The target is DNA polymerase III subunit chi from Candidatus Erwinia haradaeae.

Target sequence: MTNVTFYLLPPENSSQETTIKDKLIYYLAHTNWCTGKRILISCPSEKEAVKIDQALWNQPTYSFVPHNLAQQGPSYGAPIEITWSNQVFTGPRNLLINLLPYLINSFSEFLEIIDFAPNEQPWKQLARNRYKKYQSLGYQIDIQKIRSEHI

Starting minibinder sequence: MDKALDIMEKLLILQNKRAGGADAELTEYEKEKLEEVAENYKEMVKSGELSDEDIKKLYKNLQMNFSPTGDEELKSKAKEYGKEFVEILKELQ

No binder here has been made or tested; all structures and binding effects are predictions.

## Step 1: N61G

Predicted affinity for binder edit N61G: compromised. Neither version docks convincingly, so contacts cannot explain the loss, although glycine may destabilize helix 3. The starting design remains the parent sequence.

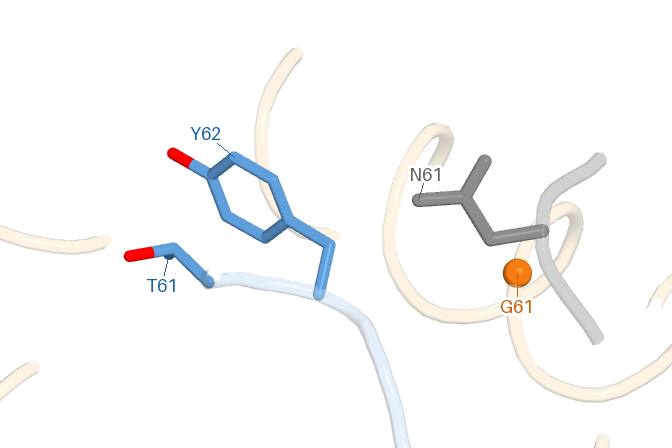
N61G near target T61 and Y62, with the old side chain in gray, the new in orange and target residues in blue. Throughout, dashed lines are the polar contacts of just the one model drawn; the description keeps to bonds found in a majority of the models.

## Step 2: A19I/N40D/N61Q

The modelled affinity of A19I/N40D/N61Q trails that of the parent sequence, and the edits are dropped. They add a branched side chain to helix 1, a negative charge to helix 2 and a longer amide to helix 3. Without a reliable binding mode, the cause stays unresolved.

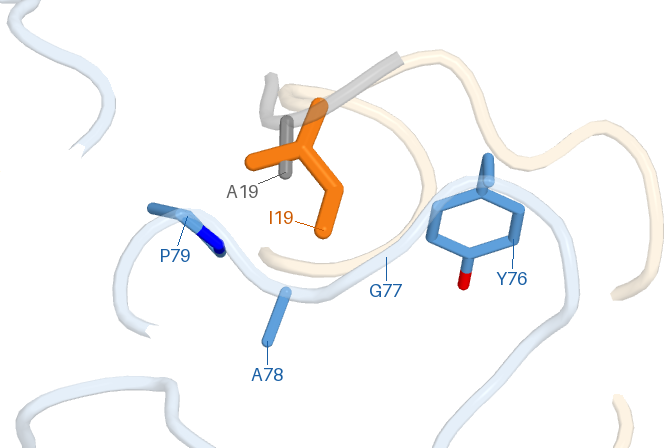
A19I beside target Y76, G77, A78 and P79.

## Step 3: G21E/L62M/N65M

The predicted call on G21E/L62M/N65M is that it reduces binding. A loop glycine becomes acidic and helix 3 gains two flexible methionines, but the binder's placement remains too uncertain to interpret. The parent sequence is retained.

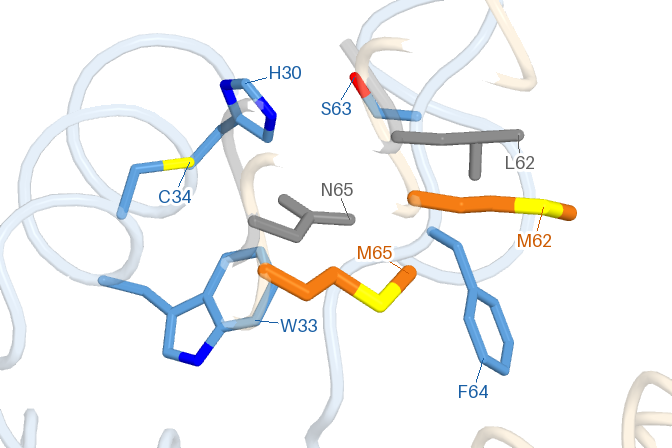
N65M and L62M with target H30, W33, C34, S63 and F64.

## Step 4: N40R/L58Y/L62I

Under N40R/L58Y/L62I, computed binding is worse. Helix 2 gains a positive charge, while helix 3 trades leucines for aromatic and beta-branched side chains. No dependable contacts exist to account for the decline, and none of the edits is kept.

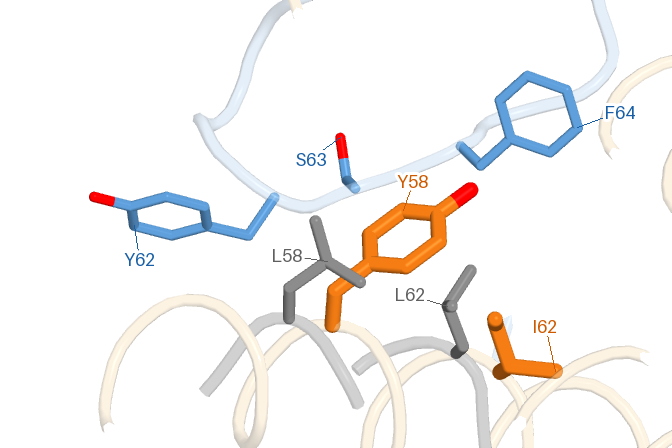
L58Y and L62I near target Y62, S63 and F64.

## Step 5: R18H/L34A

For the R18H/L34A variant, binding is expected to be roughly on par with that of the parent sequence, which stays in place. Side chains shorten in helices 1 and 2. As neither design settles on the target, the tie says little about these positions in a formed interface.

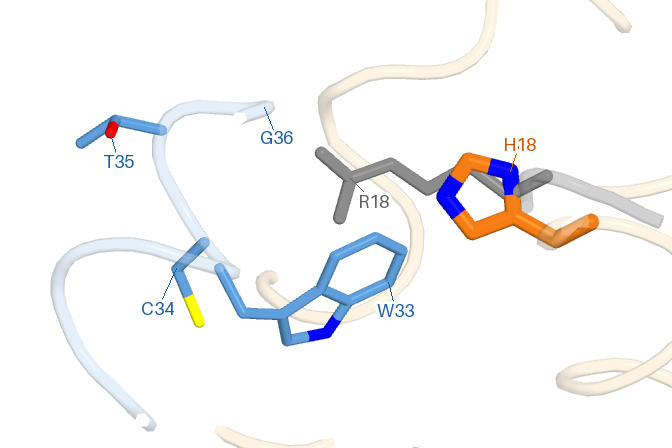
R18H alongside target W33, C34, T35 and G36.

## Step 6: Q15M/P68I

With Q15M/P68I in the binder, predicted binding goes up sharply, and a defined complex emerges where there was none. Binder M15 in helix 1 lies against target W33, F64 and P66, while binder I68, in a loop, rests on target T35. Methionine plausibly suits this nonpolar patch better than a glutamine amide, which is costly to bury without hydrogen bonds. Replacing proline may also free the loop backbone. The contributions cannot be separated, and both edits enter the parent sequence.

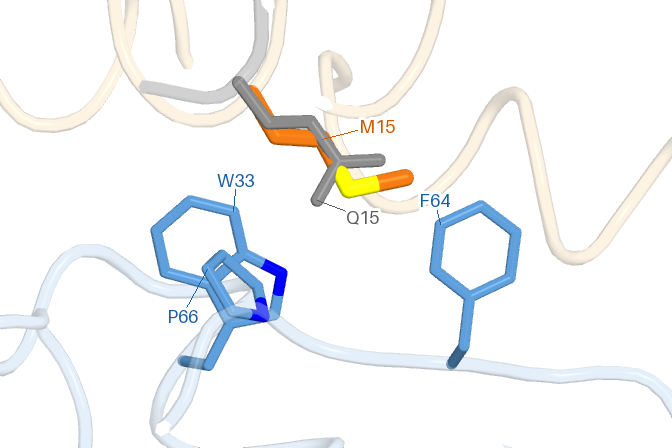
Q15M with target W33, F64 and P66.

## Step 7: K33V/N61H/I68H

Predicted affinity for K33V/N61H/I68H: severely compromised. In the parent sequence, binder K33 in helix 2 lies along target W57, and binder I68 meets target T35. Binder N61 hydrogen-bonds to target S63 and to the backbone of target T61 and Y62. The variant loses its defined placement and is discarded. Valine may lack lysine's reach, and histidine may reproduce neither the amide's geometry nor isoleucine's nonpolar contact.

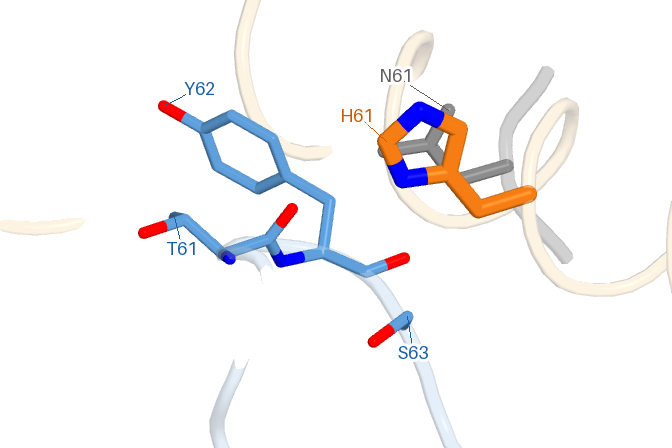
N61H beside target T61, Y62 and S63.

## Step 8: A19W/L58Y/N65F

The computed affinity of A19W/L58Y/N65F falls far below that of the parent sequence, which is kept. Before the edits, binder A19 touches target W33 and P79, binder L58 touches target Y62, and binder N65 both contacts and hydrogen-bonds to target W33. Afterwards, no credible complex forms. The added rings may crowd an already aromatic surface, and phenylalanine cannot supply asparagine's side-chain hydrogen bond.

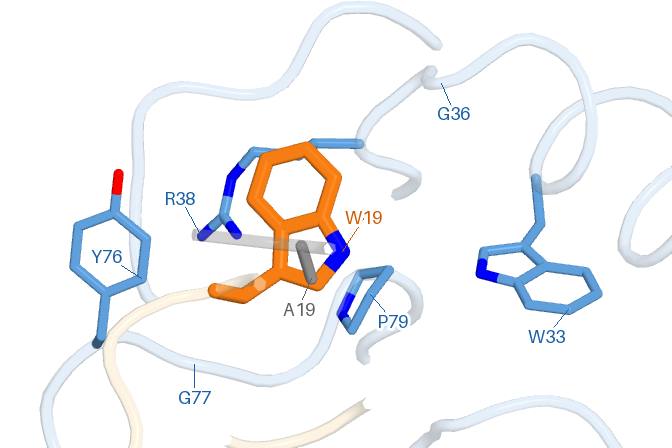
A19W among target residues including W33, R38, Y76 and P79.

## Step 9: Y41E/N65M

The prediction for Y41E/N65M is that it greatly reduces binding. The parent sequence sets binder Y41, in helix 2, against target Y62 and hydrogen-bonds binder N65 to target W33; the variant cannot be placed reliably. Glutamate probably makes a poor partner for the tyrosine ring, and methionine, like phenylalanine before it, lacks the amide. Neither edit is carried forward.

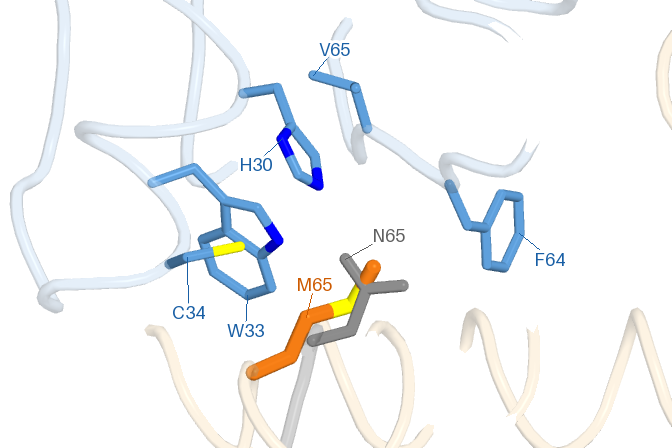
N65M near target H30, W33, C34, F64 and V65.

## Step 10: M15P/D54K

Under M15P/D54K, modelled binding is much worse, and the edits are rejected. Binder M15 previously covers target W33, F64 and P66, while binder D54 in helix 3 touches and hydrogen-bonds to target Y62. The variant has no clear binding mode. Proline likely distorts helix 1 while removing methionine's reach, although the charge reversal may also contribute.

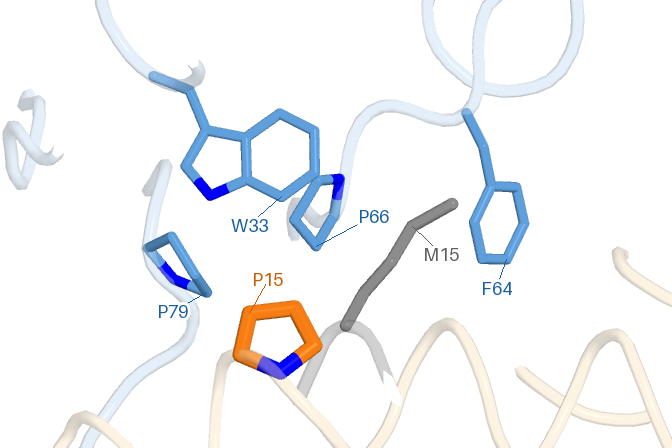
M15P with target W33, F64, P66 and P79.

## Step 11: D54K/L58N/I68F

The D54K/L58N/I68F variant is expected to bind far more weakly than the parent sequence, although it still docks. Binder K54 keeps aspartate's contact and hydrogen bond with target Y62. Binder N58 exchanges leucine's packing on that tyrosine for a hydrogen bond to its backbone, and binder F68 reaches target G36 as well as T35.

Elsewhere, binder Y41 gains hydrogen bonds to the backbone of target Y62 and S63, and binder M44 meets target Y62, but binder R18 and A19 lose their hold on target W33. The new polar contacts apparently fail to repay what is lost around the two aromatic rings. The edits are dropped.

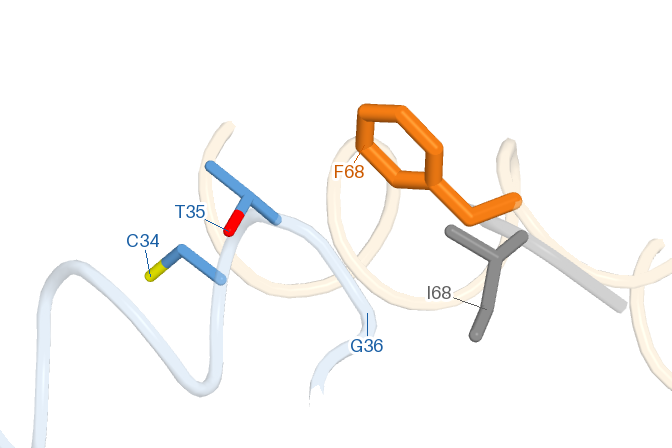
I68F near target C34, T35 and G36, with the old binder superimposed on the new pose.

## Step 12: L58M/N61T

When L58M/N61T is introduced, predicted binding goes down steeply. Binder M58 contacts target Y62 as leucine does. Threonine at binder position 61, however, only grazes target H30 and S63, giving up asparagine's hydrogen bonds to target T61, Y62 and S63. Binder L62 also leaves target F64, and binder N65 loses its hydrogen bond to target W33 while gaining contact with target C34. This points to the missing amide, though N61T is not tested alone. The parent sequence stands.

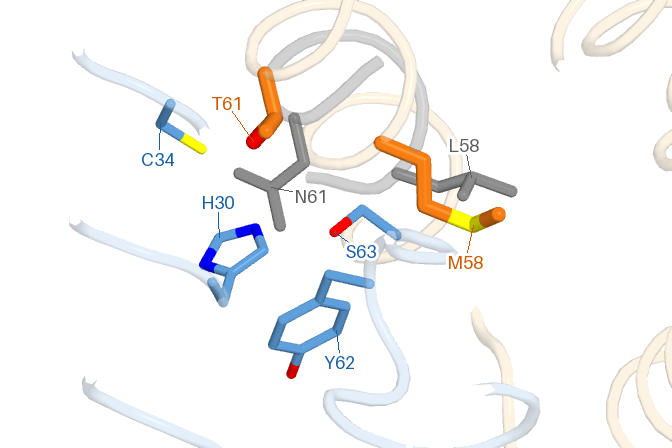
N61T and L58M with target H30, C34, Y62 and S63, the old binder overlaid on the new pose.

## Step 13: A19L/V37D

Predicted affinity for A19L/V37D: heavily compromised. In the parent sequence, binder A19 sits against target W33 and P79, and binder V37 in helix 2 against target W57. The variant lacks a trustworthy docked structure and is set aside. Burying aspartate beside tryptophan is probably costly. Leucine may also be too large, consistent with the earlier isoleucine and tryptophan variants at binder position 19, though each carries other edits.

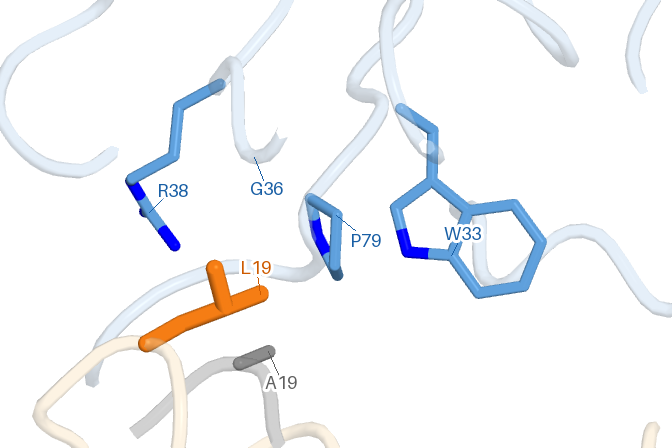
A19L beside target W33, G36, R38 and P79.

## Step 14: E30N

The computed affinity conferred by E30N far exceeds that of the parent sequence, and this single edit is adopted. Binder N30 in helix 2 preserves glutamate's contact with target W57 and adds a hydrogen bond to target N68. A shorter, neutral amide that both donates and accepts hydrogen bonds likely fits beside the tryptophan better than a carboxylate. Meanwhile, binder N61 gains packing against target Y62, and binder Y29 loses contact with target W57.

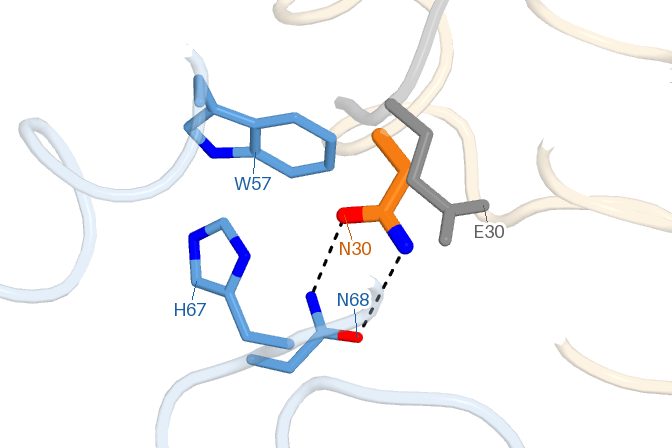
E30N with target W57, H67 and N68.

## Step 15: I7L/N16Y/G21M

The predicted call on I7L/N16Y/G21M is that it enhances binding. Binder N16 in helix 1 only brushes target P66, Y76 and P79, whereas its tyrosine replacement lies against target P66, P74 and P79. Binder G21, in a loop, skims target Y76, whereas methionine there engages target P74 and P79. Proline rings offer nonpolar faces to such side chains, which plausibly outweighs the lost contact between binder A19 and target P79. Binder position 7 in helix 1 makes no persistent target contact with either side chain, so its role is unclear. All three edits are kept.

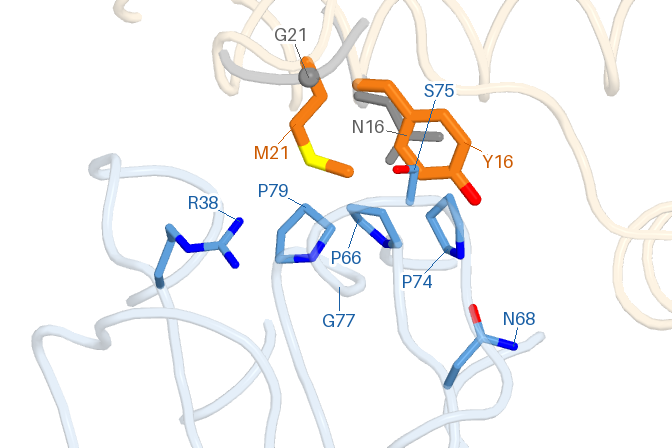
N16Y and G21M among target residues including P66, P74 and P79.

## Final design

The best design carries I7L/Q15M/N16Y/G21M/E30N/P68I and is predicted to bind far better than the start, through a confidently modelled interface.

Final sequence: MDKALDLMEKLLILMYKRAGMADAELTEYNKEKLEEVAENYKEMVKSGELSDEDIKKLYKNLQMNFSITGDEELKSKAKEYGKEFVEILKELQ

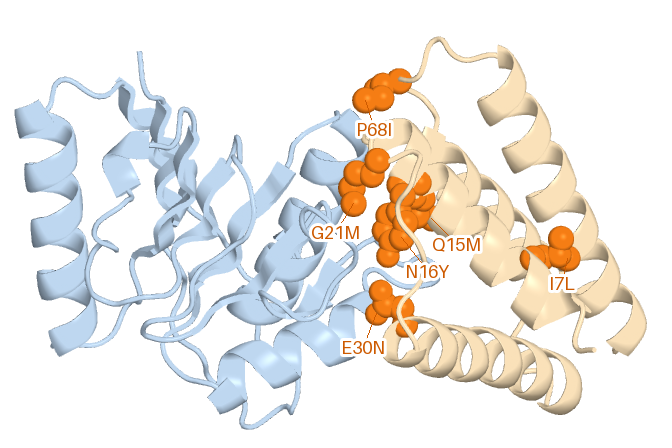
The whole final complex, with the target in pale blue, the binder in pale orange and side chains that differ from the start as orange spheres.

## What the predictions favor

The predictions favor nonpolar cover over the target's aromatic and proline rings. Binder M8, L12, M15, L34, V37 and L62 together cover target W33, W57, F64 and P66, while binder Y41 and L58 flank target Y62. An aromatic residue at binder position 16 and methionine at 21 extend this surface to target P74 and P79, and isoleucine at binder position 68 meets target T35.

They also favor short, neutral amides at specific sites: binder N30 for target N68, binder N61 for the backbone of target T61 and Y62, and binder N65 for target W33. Further hydrogen bonds link binder R18 to the backbone of target W33, binder Y29 and K33 to target Q54, and binder D54 to target Y62.

Judging mostly from combined edits, the predictions disfavor replacing binder N61, N65 or L58, enlarging binder A19, placing acids at binder positions 37 or 41, and putting proline at binder position 15. Extra hydrogen bonds appear to help when the packing around the target's rings is largely preserved.